Interviewer: The target is mannan-binding lectin from Gadoidei: MNKNSISTNEEMLHGEFLKSLNGNYRAVFQIDSNLVIYGTTALWHTDTAQTTGVRLVLQDDGNLVMVTHKKSIVWNTETKDKQVSQRMRLTLTDAGYLEITRDGEKIWTSENSKGTKP

The starting nanobody, numbered sequentially along its chain, is: QVQLVESGGGSVQPGESLRLSCQASGRLISNLVMAWYRQAPGKQRELVARIKTNGGTVYGDSAWGRFTISRDNTRNTVYLQMTSLNVEDTAVYYCNGIEYESSGIVPRGIYWGRGTQVTVSS

Computed backbone of the complex, before any changes:
């Protein structure tokens, strides 16, 4: 599957990935629980390898969270808002970064953020 | 050459237990992150359990509380103890190992076994 994005309340499990439309980049939620953007080399990662996260979820509150089976947060973007949206999208761009939009407006990018491990 | 060989699968009734084994060769499991995955017909492969090089463990949602991953470095073997089995646990169970480059970011090798069938039926 060559999708470049996930939408509101969708999730990625271990081994699943997004692929940029130009084919040059992949964002992989690895079986080791790391989230890594690859070009020819690893370009960016959450630094969550060998931790306990099993699910990456784009929540309707605007937050992208990596959680354990007990729903503890291992990593997140800290983009939670009190108002929910049904128009969330996480996209791997053709420039090789991840971007979160809420109702079409960019609210987070991996280009200038590593996210947060609580 | 790295090989992972699963054994211990079979047919059991609901409520019974099974212990799966995964024997590695070509690498020491003490240097690998080891895991069990499973795949039922028509479903995606899912994480059952993982054991890190430091001994820390992770369990998938369907396995939590019922299954235990462990390892024996002297036998170079990883185990999955499954208890309270039900029909939804019917699947092929796969052993997995990951070896990393020195950075710890990029897997240097990802190894899979051929799988062992577990069938739970009354």
């Amino acid at each position: 599957m060559n999708k470049n994005s996930i939408s509101t309340n969708e999730e990625m499990l271990h081994g699943e990935f997004l692929k940029s439309l130009n084919g040059n980049y992949r964002a992989v939620f690895q079986i080791d629980s790391n989230l890594v953007i690859y070009g020819t080399t690893a370009l960016w990662h959450t630094d969550t390898a060998q931790t306990t996260g099993v699910r990456l979820v784009l929540q309707d509150d605007g937050n992208l969270v990596m959680v354990t089976h007990k729903k503890s947060i291992v990593w997140n973007t800290e983009t939670k808002d009190k108002q929910v949206s049904q128009r969330m999208r996480l996209t791997l761009t053709d420039a090789g970064y991840l971007e979160i939009t809420r109702d079409g407006e960019k609210i987070w990018t991996s280009e200038n953020s590593k996210g947060t491990k609580p | 050459q790295v090989q992972l060989v699963e054994s211990g699968g079979g047919s059991v009734q609901p409520g019974e237990s099974l212990r799966l084994s995964c024997q590695a060769s070509g690498r020491l499991i003490s240097n690998l992150v080891m895991a069990w995955y499973r795949q039922a017909p028509g479903k995606q492969r899912e994480l059952v359990a993982r054991i890190k090089t430091n001994g820390g463990t992770v369990y998938g949602d369907s396995a939590w509380g019922r299954f235990t991953i462990s390892r024996d470095n002297t036998r170079n073997t990883v185990y999955l103890q499954m208890t309270s089995l039900n029909v939804e646990d019917t699947a092929v169970y796969y052993c997995n190992g990951i070896e990393y480059e020195s950075s710890g970011i990029v897997p240097r090798g990802i190894y899979w076994g051929r799988g062992t069938q577990v069938t739970v039926s009354s």

Designer: All structures and shifts in binding here are computed, and none is confirmed by measurement.

Interviewer: The binder's I105, in CDR3, rests against target H45. Is the I105S mutant worth pursuing?

Designer: Not for binding, which is predicted to stay about the same. Serine keeps that contact and adds a backbone hydrogen bond to target N34, perhaps offsetting the lost hydrophobic surface. The start remains the running best.

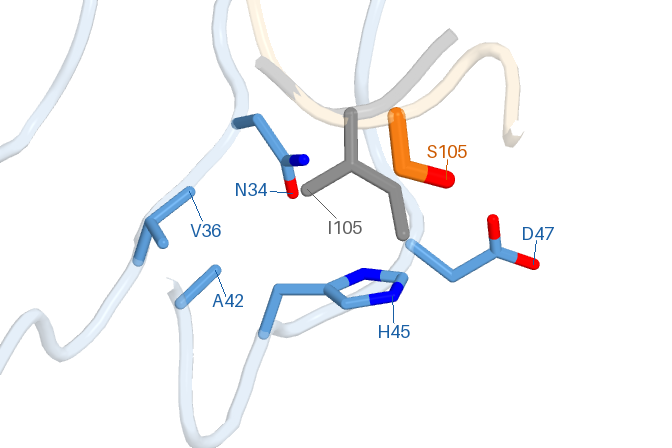
I105S near target N34, V36 and H45, with the old side chain gray, the new one orange and target residues blue. These views use one predicted model apiece and draw its polar contacts as dashes; the text counts only contacts that most of the models share.

Interviewer: Y100 in CDR3 hydrogen-bonds to target D32 and lies against target D32 and Q50. Any binding penalty from Y100R?

Designer: Yes, a predicted penalty. No reliable pose emerges, but arginine's charge, though complementary to aspartate, apparently cannot replace the phenol ring.

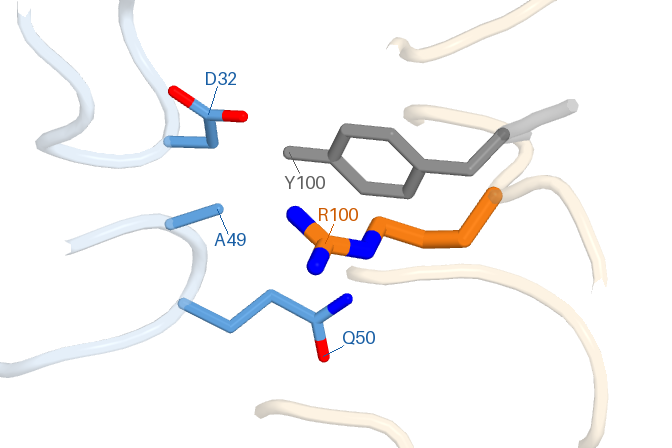
Y100R overlaid on the earlier pose, near target D32 and Q50.

Interviewer: Will I105V, at the contact with target H45, let the binder engage more strongly?

Designer: Yes, more strongly in the prediction, making it the running best. Valine touches both V36 and H45 on the target's strands, so its compact hydrophobic shape probably fits better there.

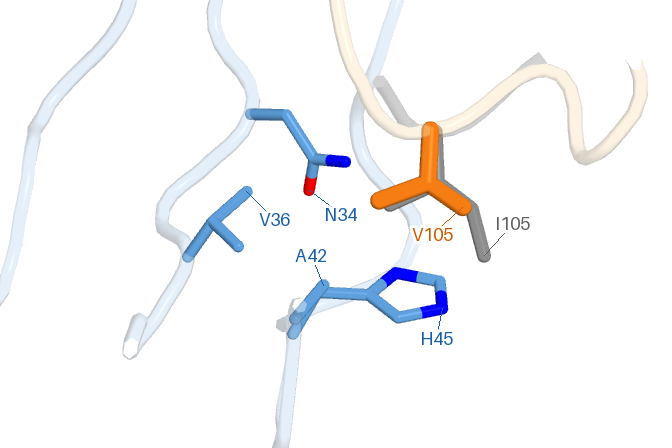
I105V near target V36 and H45.

Interviewer: CDR2's R50 touches target Q50 and hydrogen-bonds to the backbone of target Q50 and T51, while binder V105 meets target V36 and H45. Does R50L/V105N bind better or worse?

Designer: Far worse, as modelled, with no dependable pose. Leucine cannot make arginine's hydrogen bonds and asparagine puts a polar group at a hydrophobic contact; either could be responsible.

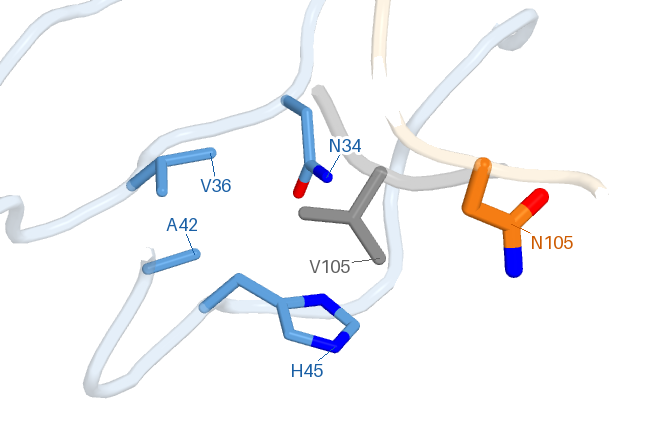
V105N overlaid on the earlier pose, near target V36 and H45.

Interviewer: I98 in CDR3 only grazes target I31 and D32. Is I98V worth pursuing?

Designer: No, it is predicted to bind worse. Its placement is uncertain, but a shorter side chain may no longer reach that target loop.

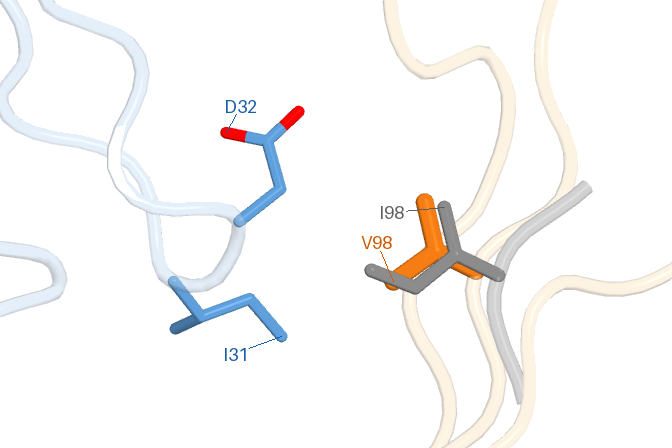
I98V near target I31 and D32.

Interviewer: R50Q/I98L alters the binder's hydrogen bonds to target Q50 and T51 and its light contact with target I31 and D32. Any penalty?

Designer: Yes, predicted binding falls, and the pose is unresolved. Glutamine's shorter reach or leucine's different branching could matter, but their effects aren't separated.

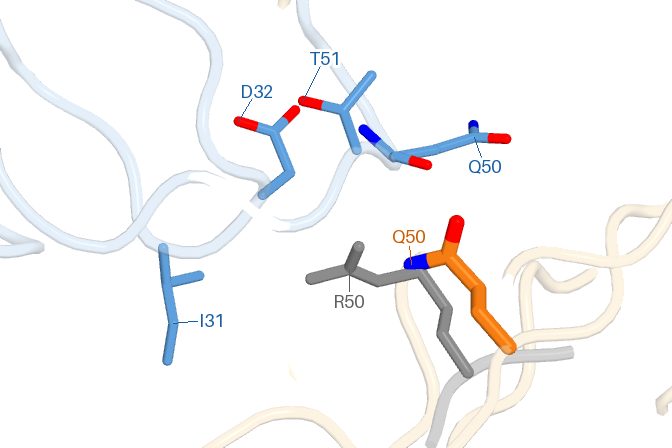
Binder change R50Q near target I31, D32, Q50 and T51.

Interviewer: Binder Y100 leans on target D32 and hydrogen-bonds to it. Will Y100W strengthen engagement?

Designer: No, it is expected to weaken it greatly. There is no trustworthy pose, though tryptophan's extra bulk and missing hydroxyl are plausible causes.

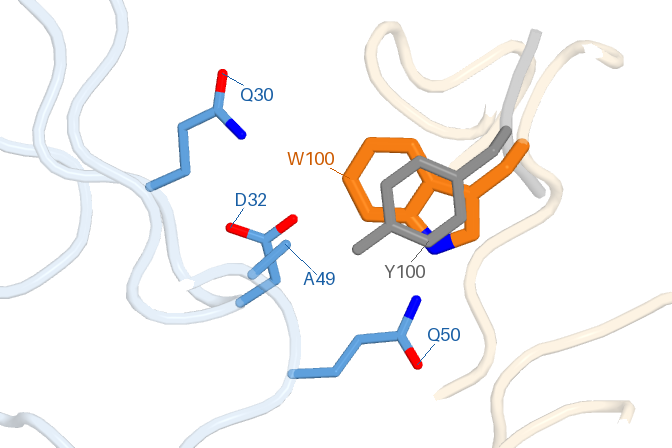
Y100W overlaid on the earlier pose, near target Q30, D32 and Q50.

Interviewer: CDR2's Y59 brushes target T52, and CDR3's E101 has no consistent target contact. Does Y59R/E101D bind better or worse than the running best?

Designer: Better; predicted binding improves, and both changes carry forward. R59 still only brushes the target and D101 has no steady partner, while the backbone of binder D61 gains a hydrogen bond to target K70. The benefit may be indirect, and neither change can take sole credit.

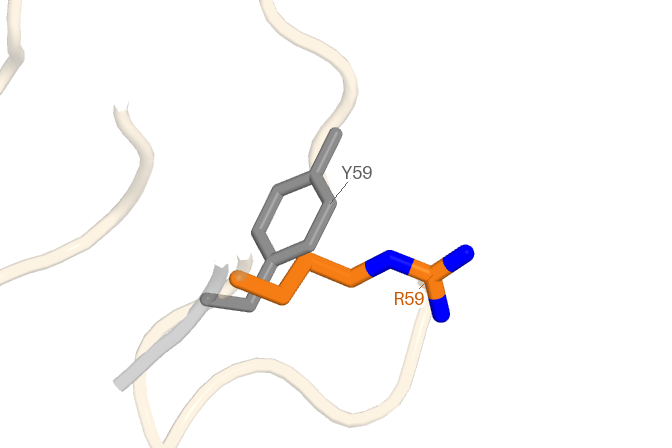
Y59R, with no target residue close enough to be drawn.

Interviewer: V33 in CDR1 sits against target Q50. Is V33S worth pursuing?

Designer: Yes, it is predicted to bind far better and becomes the running best. Serine hydrogen-bonds to target Q50, which binder Y100 now touches too. A small polar partner probably suits that glutamine, outweighing the hydrogen bonds lost from binder R50 to target T51 and from binder D61 to target T68 and K70.

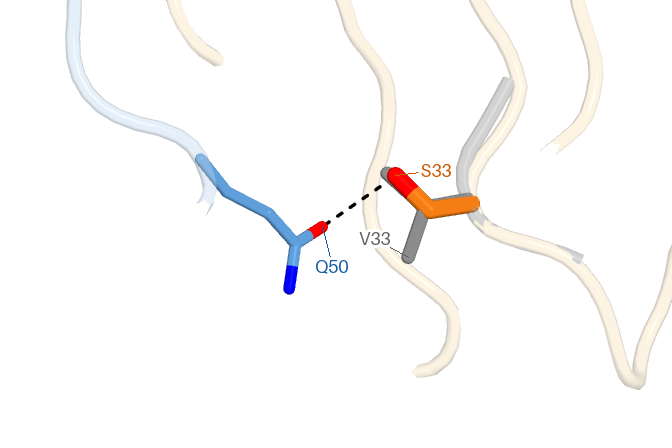
V33S beside target Q50.

Interviewer: Binder R59 skims target T52, and binder Y100 hydrogen-bonds to target D32 while touching target Q50. Any penalty from R59E/Y100W?

Designer: Yes, a large computed one, with no settled pose. Y100W was already costly alone, so it may explain the loss without the charge reversal.

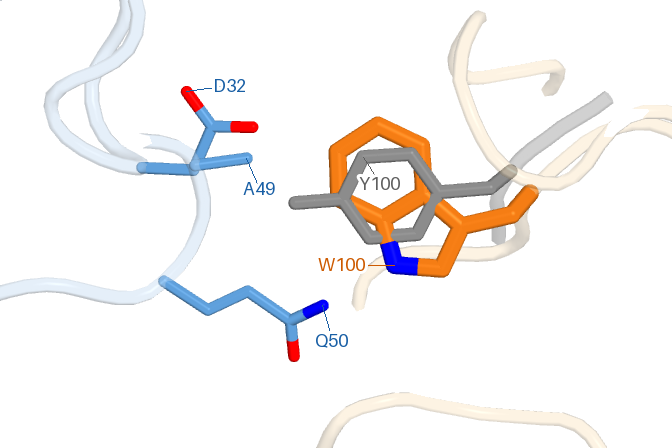
Y100W overlaid on the earlier pose, near target D32, A49 and Q50.

Interviewer: Binder I98 now rests on target I31, alongside binder Y100 at target D32 and Q50. Will I98V/Y100S engage more strongly?

Designer: No, far less strongly by prediction. The pose is uncertain, but shrinking both side chains probably strips away packing around those target loops.

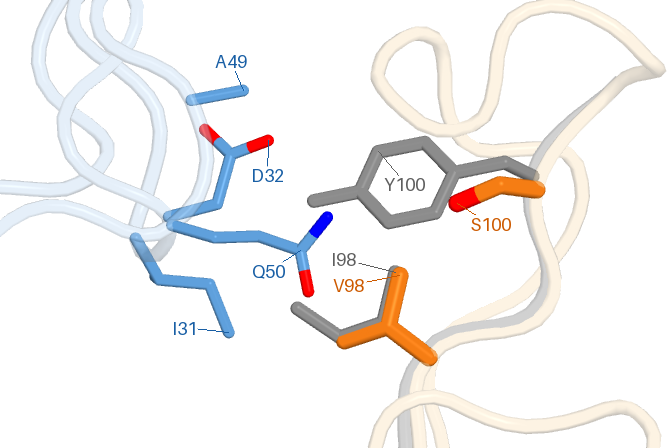
I98V/Y100S overlaid on the earlier pose, near target I31, D32 and Q50.

Interviewer: Binder S33 and Y100 hydrogen-bond to target Q50 and D32, respectively. If I order S33L/Y100F, should I expect better or worse binding?

Designer: Worse; modelled binding drops sharply. Leucine touches target D32 and Q50, and phenylalanine touches D32, but both hydrogen bonds vanish. Binder L47 gains contact with target T52, and binder R50 meets target D32 and bonds to the target's I31 backbone. These gains apparently cannot make up for losing the hydroxyls, though each change's share is unknown.

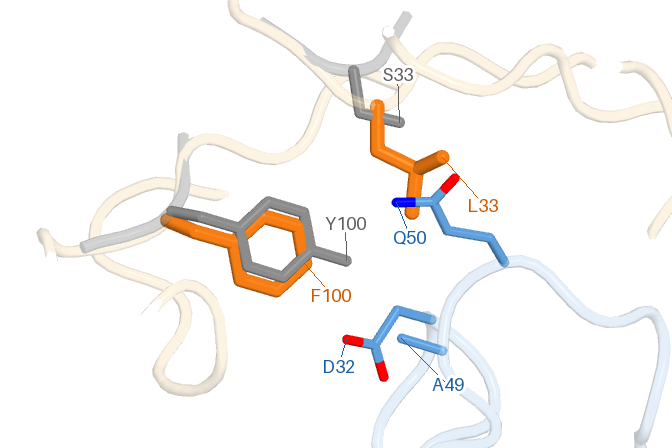
S33L/Y100F near target D32, A49 and Q50.

Interviewer: CDR3's V106 lies against target Y38, and its Y100 against target D32 and Q50. Is Y100T/V106K worth pursuing?

Designer: No, it is predicted to bind far worse and cannot be placed reliably. Threonine may be too short to replace tyrosine, and lysine may disturb a hydrophobic contact.

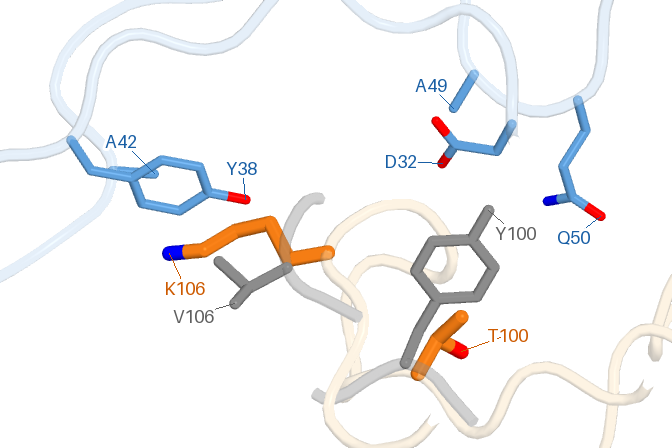
Y100T/V106K overlaid on the earlier pose, near target D32, Y38 and Q50.

Interviewer: Binder S33 hydrogen-bonds to target Q50, while binder R59 hardly reaches target T52. Any penalty from reverting both with S33V/R59Y?

Designer: Yes, a large predicted penalty. Valine touches target Q50 without the hydrogen bond, and tyrosine stays peripheral. Binder R50 regains its bond to the target's T51 backbone, but binder D61 loses one to target H69, and binder Y100 leaves target Q50. Given the effect of V33S alone, losing serine is the likelier cause.

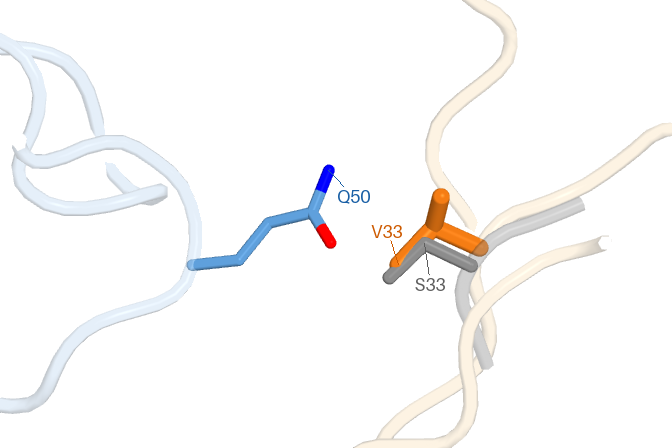
S33V beside target Q50.

Interviewer: Binder I98 presses on target I31. Will I98F strengthen engagement?

Designer: No, computed binding is much weaker. Phenylalanine touches both I31 and D32 on the target, so lost contact doesn't explain it. Since valine also fares worse, this site probably prefers isoleucine's size and shape.

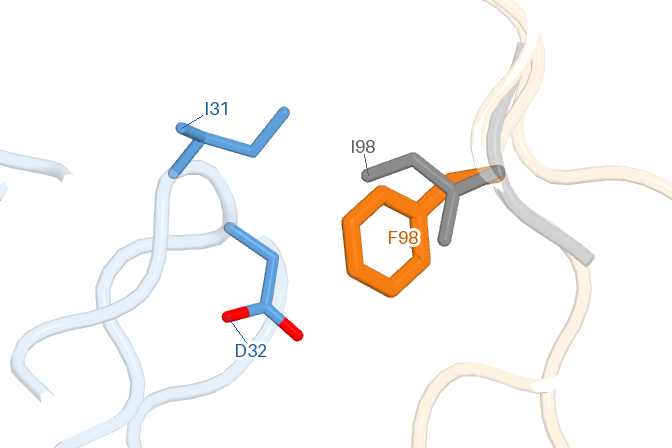
I98F near target I31 and D32.

Interviewer: Binder R59 makes only glancing contact with target T52. Does R59M bind better or worse?

Designer: Neither; the prediction is about the same, so arginine stays. Methionine's contact is just as marginal, suggesting that positive charge isn't essential here.

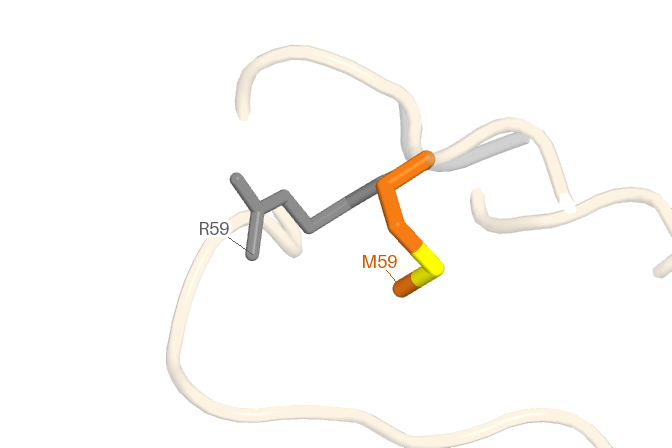
R59M, with no target residue close enough to be drawn.

Interviewer: K52 in CDR2 lies against target Q50. Is K52S worth pursuing?

Designer: No, it is expected to bind far worse. Serine scarcely reaches that glutamine, so lysine's long side chain probably supplies important packing.

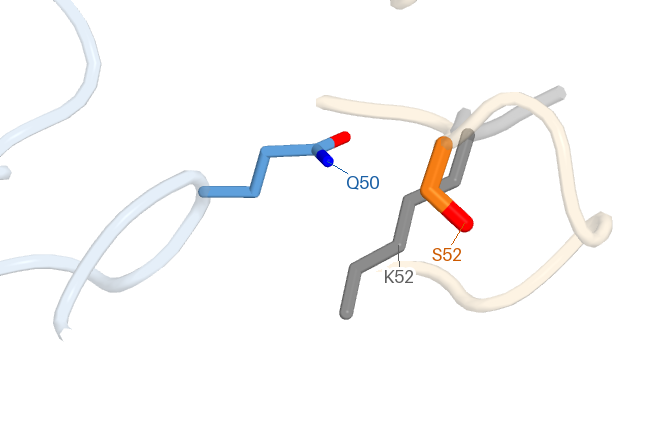
K52S beside target Q50.

Interviewer: Binder R50 also rests against target Q50. Any penalty from R50V?

Designer: Yes, a predicted penalty. Valine keeps that contact, but binder K52 loses its own, and binder D61 loses hydrogen bonds to the backbone of target H69 and K70. Arginine may help hold the surrounding interface in position.

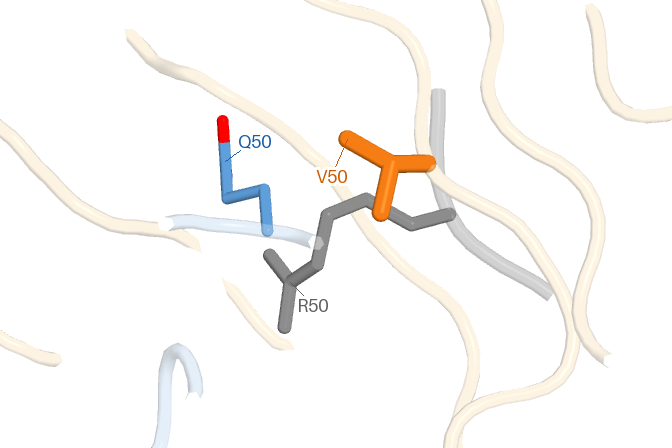
R50V beside target Q50.

Interviewer: Which design is best overall?

Designer: V33S/Y59R/E101D/I105V, which has a confidently modelled interface and is predicted to bind far better than the start: QVQLVESGGGSVQPGESLRLSCQASGRLISNLSMAWYRQAPGKQRELVARIKTNGGTVRGDSAWGRFTISRDNTRNTVYLQMTSLNVEDTAVYYCNGIEYDSSGVVPRGIYWGRGTQVTVSS

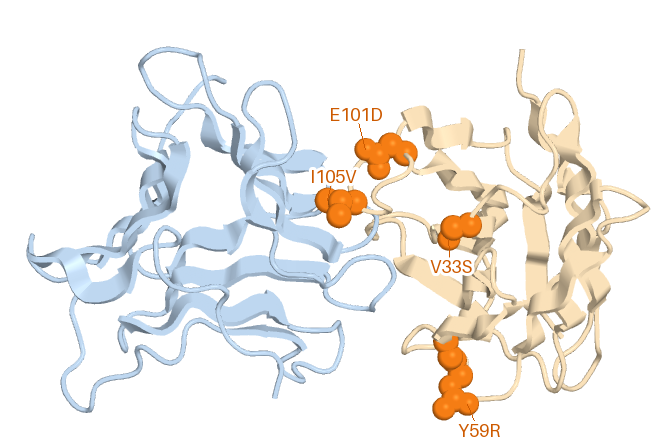
The whole final complex, with the target pale blue, the binder pale orange and side chains that differ from the start as orange spheres.

Interviewer: What does this target want from a binder?

Designer: The predictions favor surrounding target Q50 with a small hydrogen-bonding serine at binder position 33, long side chains at 50 and 52, and tyrosine at 100, which also hydrogen-bonds to target D32. Target I31 takes hydrophobic packing from binder I98, I110 and W112, and its backbone bonds to binder Y37, although only I98 is varied among these.

On the target's strands, they favor compact valine at binder position 105 against target V36 and H45, with binder V106 and P107 meeting target Y38 and Q30. In the binder's framework, D61 bonds to the backbone of target H69 and K70, while nearby position 59 accepts arginine or methionine.

The predictions argue against replacing binder Y100, resizing I98, shortening R50 or K52, or returning a hydrophobic residue to position 33.